Interviewer: The surface to be covered is one face of a helix, a short strand beside it and a few neighbouring residues. It belongs to a protein from Atribacterota that contains a HicB-like antitoxin domain.

The target sequence is: MKKNGKKQYIVVTHVIKKENDQYVATCPEFNVSSFGETVEEANDNLKEAILLYLEGIEELKIRDQIFKEKSIATYTSKPKSIINDYKFEKKLGNQPFIKKEPLRVALWK

The starting design, an 81-residue minibinder, is: MSKKEKEQIVNSFLIALGKLFKERRKIREEIKDPEEIEKEIKKIRYEAESAFNAFLKDYGDEMSDDELEKARDAFEKVVND

The predicted pose of the binder on its target:
Amino acid sequence: MKKNGKKQYIVVTHVIKKENDQYVATCPEFNVSSFGETVEEANDNLKEAILLYLEGIEELKIRDQIFKEKSIATYTSKPKSIINDYKFEKKLGNQPFIKKEPLRVALWK
Amino acid sequence: MSKKEKEQIVNSFLIALGKLFKERRKIREEIKDPEEIEKEIKKIRYEAESAFNAFLKDYGDEMSDDELEKARDAFEKVVND
Repeated sequence: MKKNGKKQYIVVTHVIKKENDQYVATCPEFNVSSFGETVEEANDNLKEAILLYLEGIEELKIRDQIFKEKSIATYTSKPKSIINDYKFEKKLGNQPFIKKEPLRVALWK
Repeated sequence: MSKKEKEQIVNSFLIALGKLFKERRKIREEIKDPEEIEKEIKKIRYEAESAFNAFLKDYGDEMSDDELEKARDAFEKVVND
């Protein structure tokens, strides 16, 4: 059963590193990964994978359990303090890119 | 196998089941013929069973009881709803 009219946001982390001839993007909060030939492609594919994961756990009605287990905070409006929160982290291998992105999710009860 | 790797495997399985659950909902919403609905639901159930059996065969011995319960509960939601 779908609930209309209410929106929620979460903040997830994208860690992107070059591995071999590709870029691998990982969301450590959910342990979801994807890849691409460019940083932008890997990041876009990861966003899609995260949304599919979120849709899956919502359809299976385990989203609240997962958010609680992983201490995922939810916000009723787009978090404003996350702009420019990404940093270049060299100690994560060959010049990884780390950024935090808000994702819009459906409110489900 | 590491805890991280096990979680990624379970999450991939949950994604696959979520897609099947969504497909089943679409079948019930869009198809009017009860016989066609039953035929399509049987395909979804078969796909879910195949995915769960492959998960157990490939990874079952490596998973904790909690991880197996989570996977089984998800599988049952697809086939028994």

What kind of evidence do we have?

Designer: All structures and binding effects here are computed, and none of these binders has been made or tested. Each trial is compared with the parent sequence, meaning the best design so far.

Interviewer: The first trial makes the binder edits I15W, in helix 1, and K77I, in helix 3. The starting design has no reliable placement on the target, so neither old residue has known contacts. Does the pair hurt or help binding?

Designer: It is predicted to hurt. The variant has no reliable placement either, so contacts can't explain the result, and neither edit can be singled out.

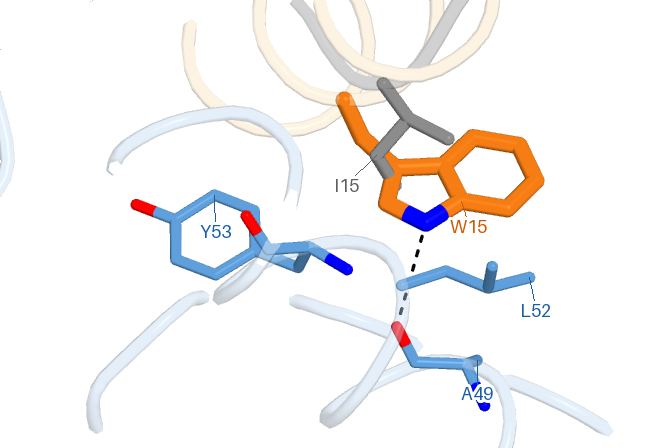
The binder edit I15W, with the old side chain gray, the new one orange and target residues A49, L52 and Y53 blue. Here and below, any dashes link polar atoms that lie close in one sampled model; only those that persist from model to model count as bonds in the text.

Interviewer: Is binding gained or reduced with I15L alone?

Designer: Reduced, in the prediction. Leucine matches isoleucine in size but branches farther from the backbone. With the binding mode still uncertain, I can't say why that matters.

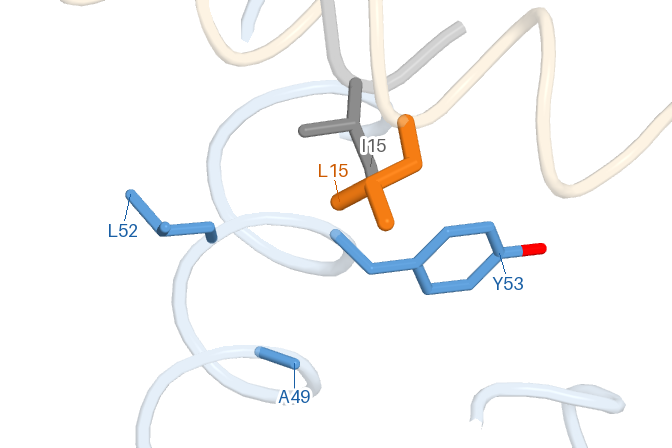
I15L with target residues A49, L52 and Y53.

Interviewer: Do Q8E and F21Y, both in helix 1 and with no established contacts, improve recognition of the target?

Designer: No, predicted recognition worsens. The pair adds a negative charge and a hydroxyl group, but there is no trustworthy complex to interpret.

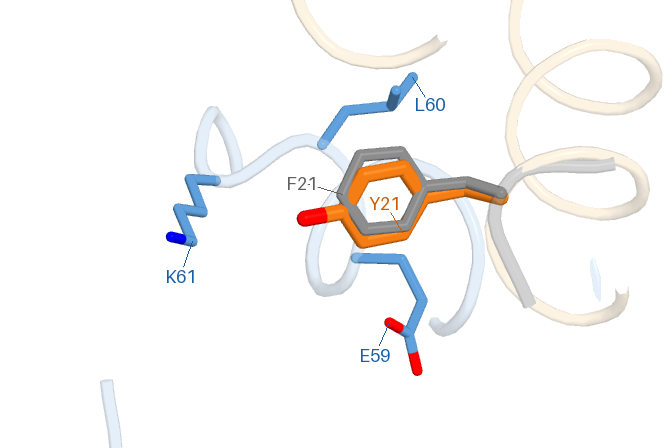
F21Y with target residues E59, L60 and K61.

Interviewer: Still on the starting design, say whether Q8H with K19R, both in helix 1, hurts or helps.

Designer: It helps greatly in the prediction, and this becomes the parent sequence. The binder now takes a definite position. Its H8 hydrogen-bonds to the backbone of target N31 and rests against S33, while its R19 lies against target L52. Helix 1 may thus gain a hold on both the strand and the helix, though the credit belongs to the pair.

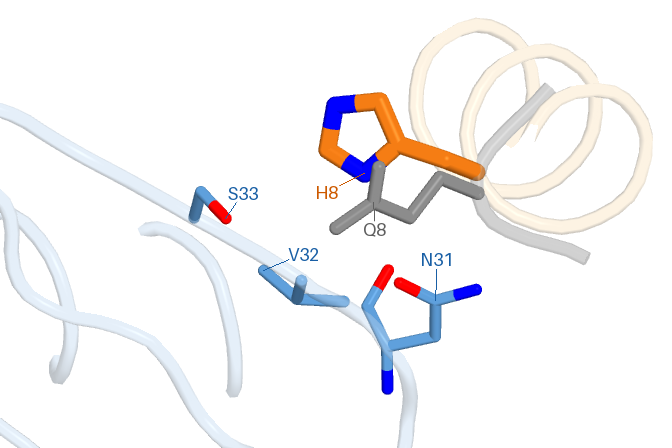
Q8H with target residues N31, V32 and S33.

Interviewer: Binder E7, in helix 1, touches and hydrogen-bonds to target N31 and forms a salt bridge with target K70. Is binding gained or reduced with E7K?

Designer: Predicted binding is sharply reduced, and the binder loses its defined position. The likely reason is that reversing the charge turns attraction to target K70 into repulsion.

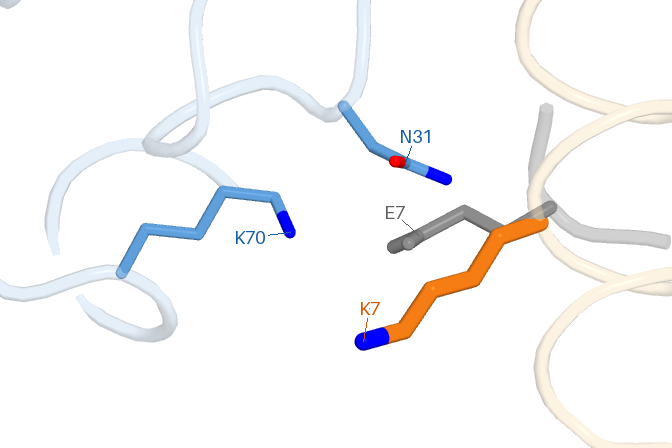
E7K with target residues N31 and K70.

Interviewer: D81, in the loop at the binder's end, makes no lasting contact with the target. Does D81N improve recognition?

Designer: Yes, predicted recognition improves, and the edit joins the parent sequence. N81 makes no lasting contact either. The edit removes a negative charge, but the contacts don't explain the gain.

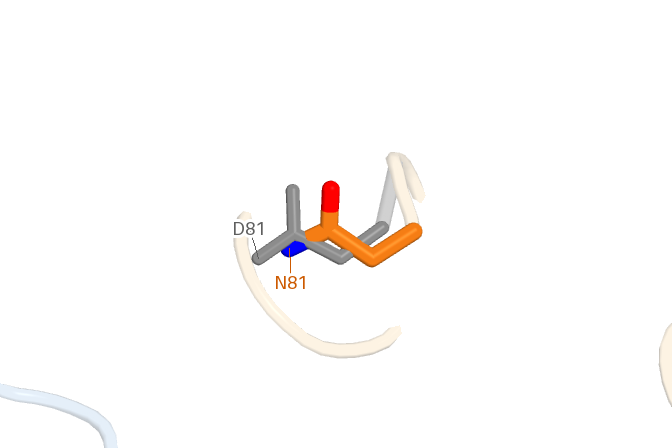
D81N, with no target residue near enough to be drawn.

Interviewer: In helix 1, binder F21 lies against target G56 and E59, and binder R24 only grazes E59. Does F21N with R24Y hurt or help?

Designer: It is predicted to hurt badly, leaving no dependable binding mode. Glycine leaves an open patch on a helix, which a phenyl ring probably covers better than a small, polar asparagine. Losing the arginine near target E59 could also matter.

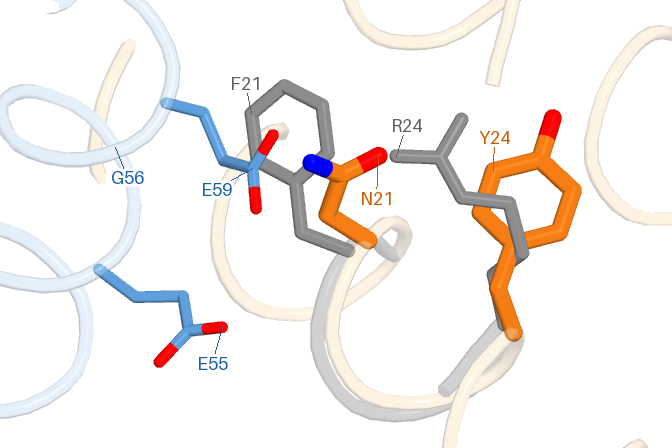
F21N and R24Y, overlaid on the earlier design's pose, with target residues E55, G56 and E59.

Interviewer: Binder N11, in helix 1, hydrogen-bonds to the backbone of target F30 and sits against Y53. Is binding gained or reduced with N11D?

Designer: Greatly reduced, as computed, and the placement becomes uncertain. Aspartate has nearly the same shape, but its charged side chain can't donate a hydrogen bond. I infer that this site needs the neutral amide.

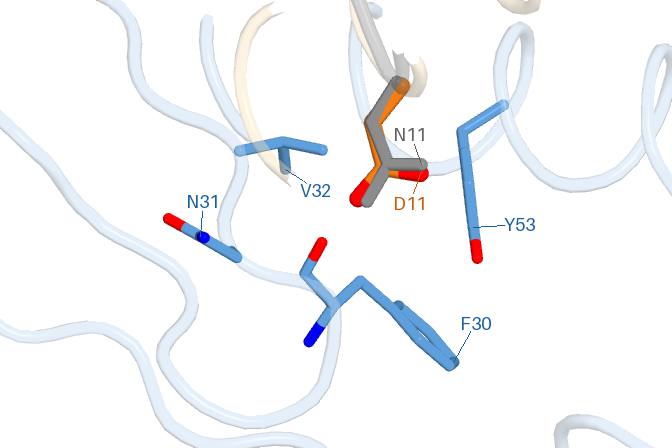
N11D, overlaid on the earlier design's pose, with target residues F30, N31, V32 and Y53.

Interviewer: Farther along helix 1, binder R25 forms a salt bridge with target E55. Does R25N improve recognition?

Designer: No, modelled recognition is far worse, and no clear complex emerges. Asparagine is short and uncharged, so it presumably can't replace that salt bridge.

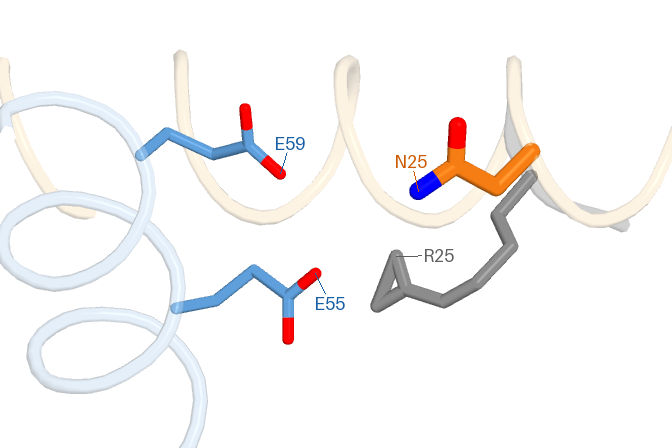
R25N, overlaid on the earlier design's pose, with target residues E55 and E59.

Interviewer: Binder K4, early in helix 1, hydrogen-bonds through its backbone to target N31. Does K4T hurt or help?

Designer: It hurts predicted binding. T4 keeps the backbone bond, but binder E7 loses its hydrogen bond to target N31, and binder I15 loses contact with target A49. Threonine suits helices less well than lysine and may shift how this one sits.

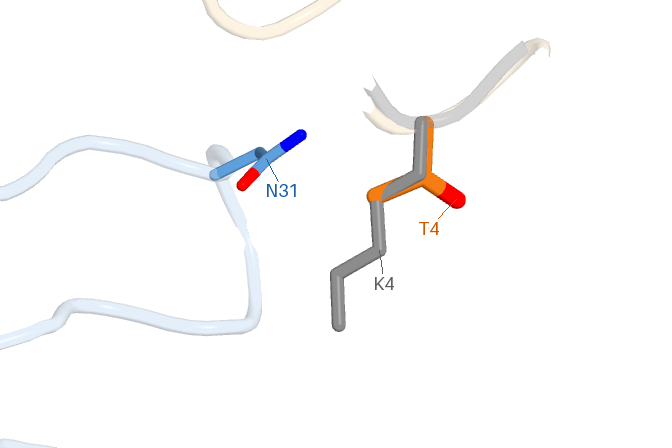
K4T with target residue N31.

Interviewer: Back to binder R25 and its salt bridge with target E55. Is binding gained or reduced with R25K?

Designer: Predicted binding is reduced, though less than with asparagine. K25 finds no stable partner, and binder D73 loses contact with target L60. Charge alone seems insufficient, so arginine's reach and broad hydrogen-bonding tip probably count.

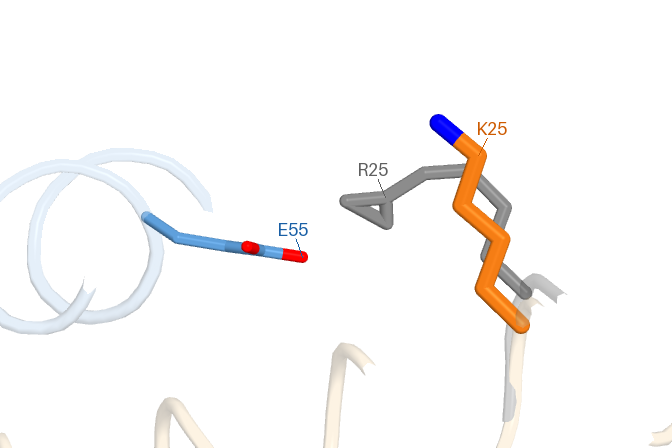
R25K with target residue E55.

Interviewer: Binder I15 nestles among target V32, A49, L52 and Y53. Does I15F improve recognition?

Designer: No, predicted recognition worsens greatly, and the binder no longer settles in a clear position. The patch is hydrophobic, but probably too confined for an aromatic ring.

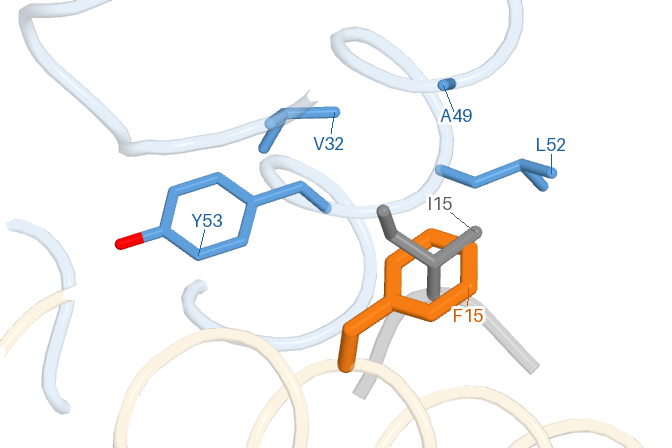
I15F with target residues V32, A49, L52 and Y53.

Interviewer: Binder K4 has its backbone bond to target N31, and binder R25 its salt bridge to target E55. Say whether K4Q with R25N hurts or helps.

Designer: It is predicted to hurt severely, with no reliable placement. R25N does that alone, so the lost salt bridge could be enough, and we learn little about K4Q.

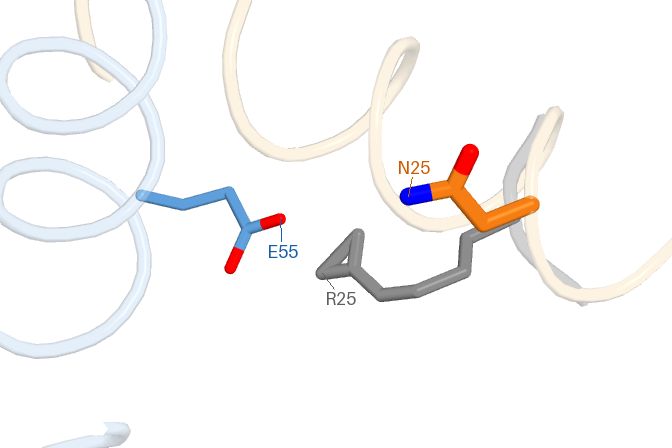
R25N, overlaid on the earlier design's pose, with target residue E55.

Interviewer: Binder I15 occupies that hydrophobic patch, and binder K77 reaches from helix 3 to target E59 and L60. Is binding gained or reduced with I15G and K77Y?

Designer: Heavily reduced, by prediction, and the complex is ill defined. Glycine removes the side chain and tends to loosen helices, which is a plausible cause, but the tyrosine may contribute.

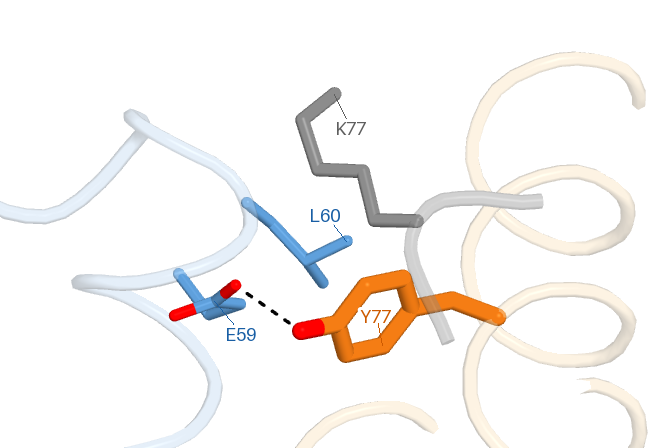
K77Y with target residues E59 and L60.

Interviewer: Does I15V, replacing the isoleucine that meets target V32, A49, L52 and Y53, improve recognition?

Designer: Yes, computed recognition improves, and V15 enters the parent sequence. It keeps target A49, L52 and Y53 and gives up V32. Valine branches next to the backbone like isoleucine but is one carbon smaller, which may let the helix seat more comfortably. A preference for that compact shape would also fit the leucine and phenylalanine results.

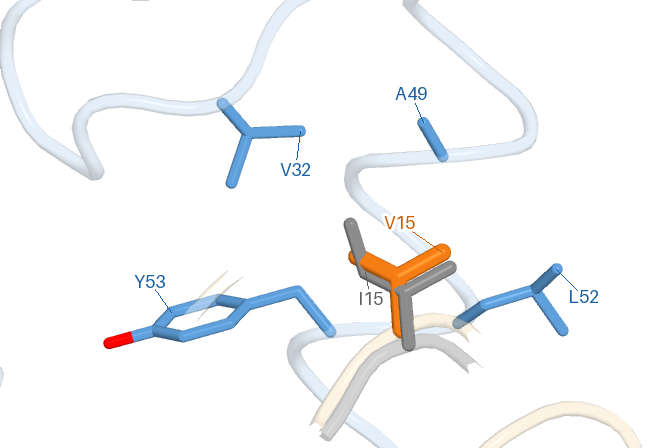
I15V with target residues V32, A49, L52 and Y53.

Interviewer: Binder V15 now touches target A49, L52 and Y53, and binder K77 touches target E59 and L60. Does V15M with K77N hurt or help?

Designer: It hurts predicted binding a great deal. M15 touches only target Y53, while N77 contacts target L60 and hydrogen-bonds to its backbone. Elsewhere, binder H8 loses a hydrogen bond to target S33, binder L14 leaves target L60, and binder R19 loses a salt bridge with target E48. The longer methionine may displace helix 1, although the two edits aren't separated.

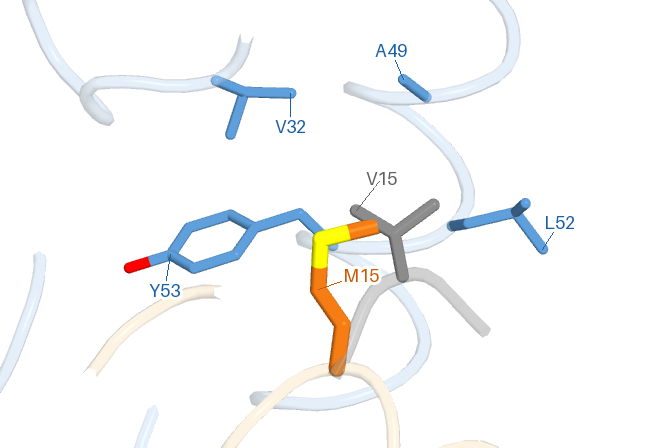
V15M with target residues V32, A49, L52 and Y53.

Interviewer: Which design comes out best overall?

Designer: The one carrying Q8H, I15V, K19R and D81N. It is predicted to bind far better than the start, with a confidently modelled interface.

Its sequence is: MSKKEKEHIVNSFLVALGRLFKERRKIREEIKDPEEIEKEIKKIRYEAESAFNAFLKDYGDEMSDDELEKARDAFEKVVNN

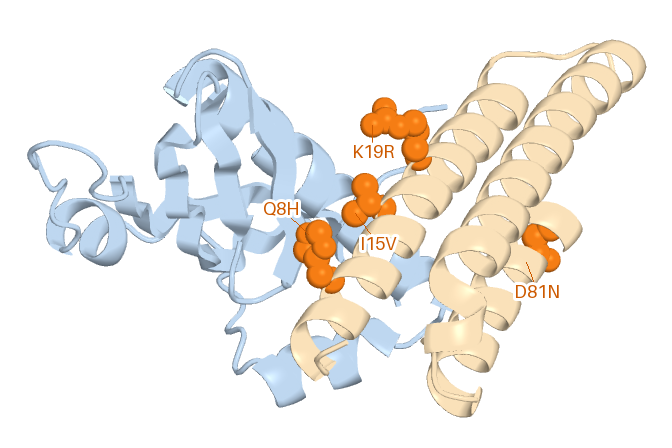
The whole final complex, with the target pale blue, the binder pale orange and side chains that differ from the start as orange spheres.

Interviewer: So what does this target want from a binder?

Designer: The predictions favor one helix carrying most of the interface, with polar side chains at the target's strand. Binder E7 pairs with target N31 and K70, binder H8 hydrogen-bonds to target S33, and the neutral amide of binder N11 meets the backbone of target F30. At binder position 4, lysine is preferred to threonine.

In the middle, they favor a compact, branched hydrophobic residue at binder position 15, with valine the best of those tried, while binder L14 covers target Y53 and L60. Farther along, binder arginines R19, R24 and R25 pair with target E48, E59 and E55 respectively. Binder F21 lies against target E59, and A74 and K77 from helix 3 add contact around target L60. The support for H8, R19, F21, R24 and K77 comes from contacts and paired edits, so their individual worth is less certain.

The predictions argue against a positive charge at binder position 7, an acid at 11, a shorter side chain at 25, and either added bulk or, less certainly, glycine at 15.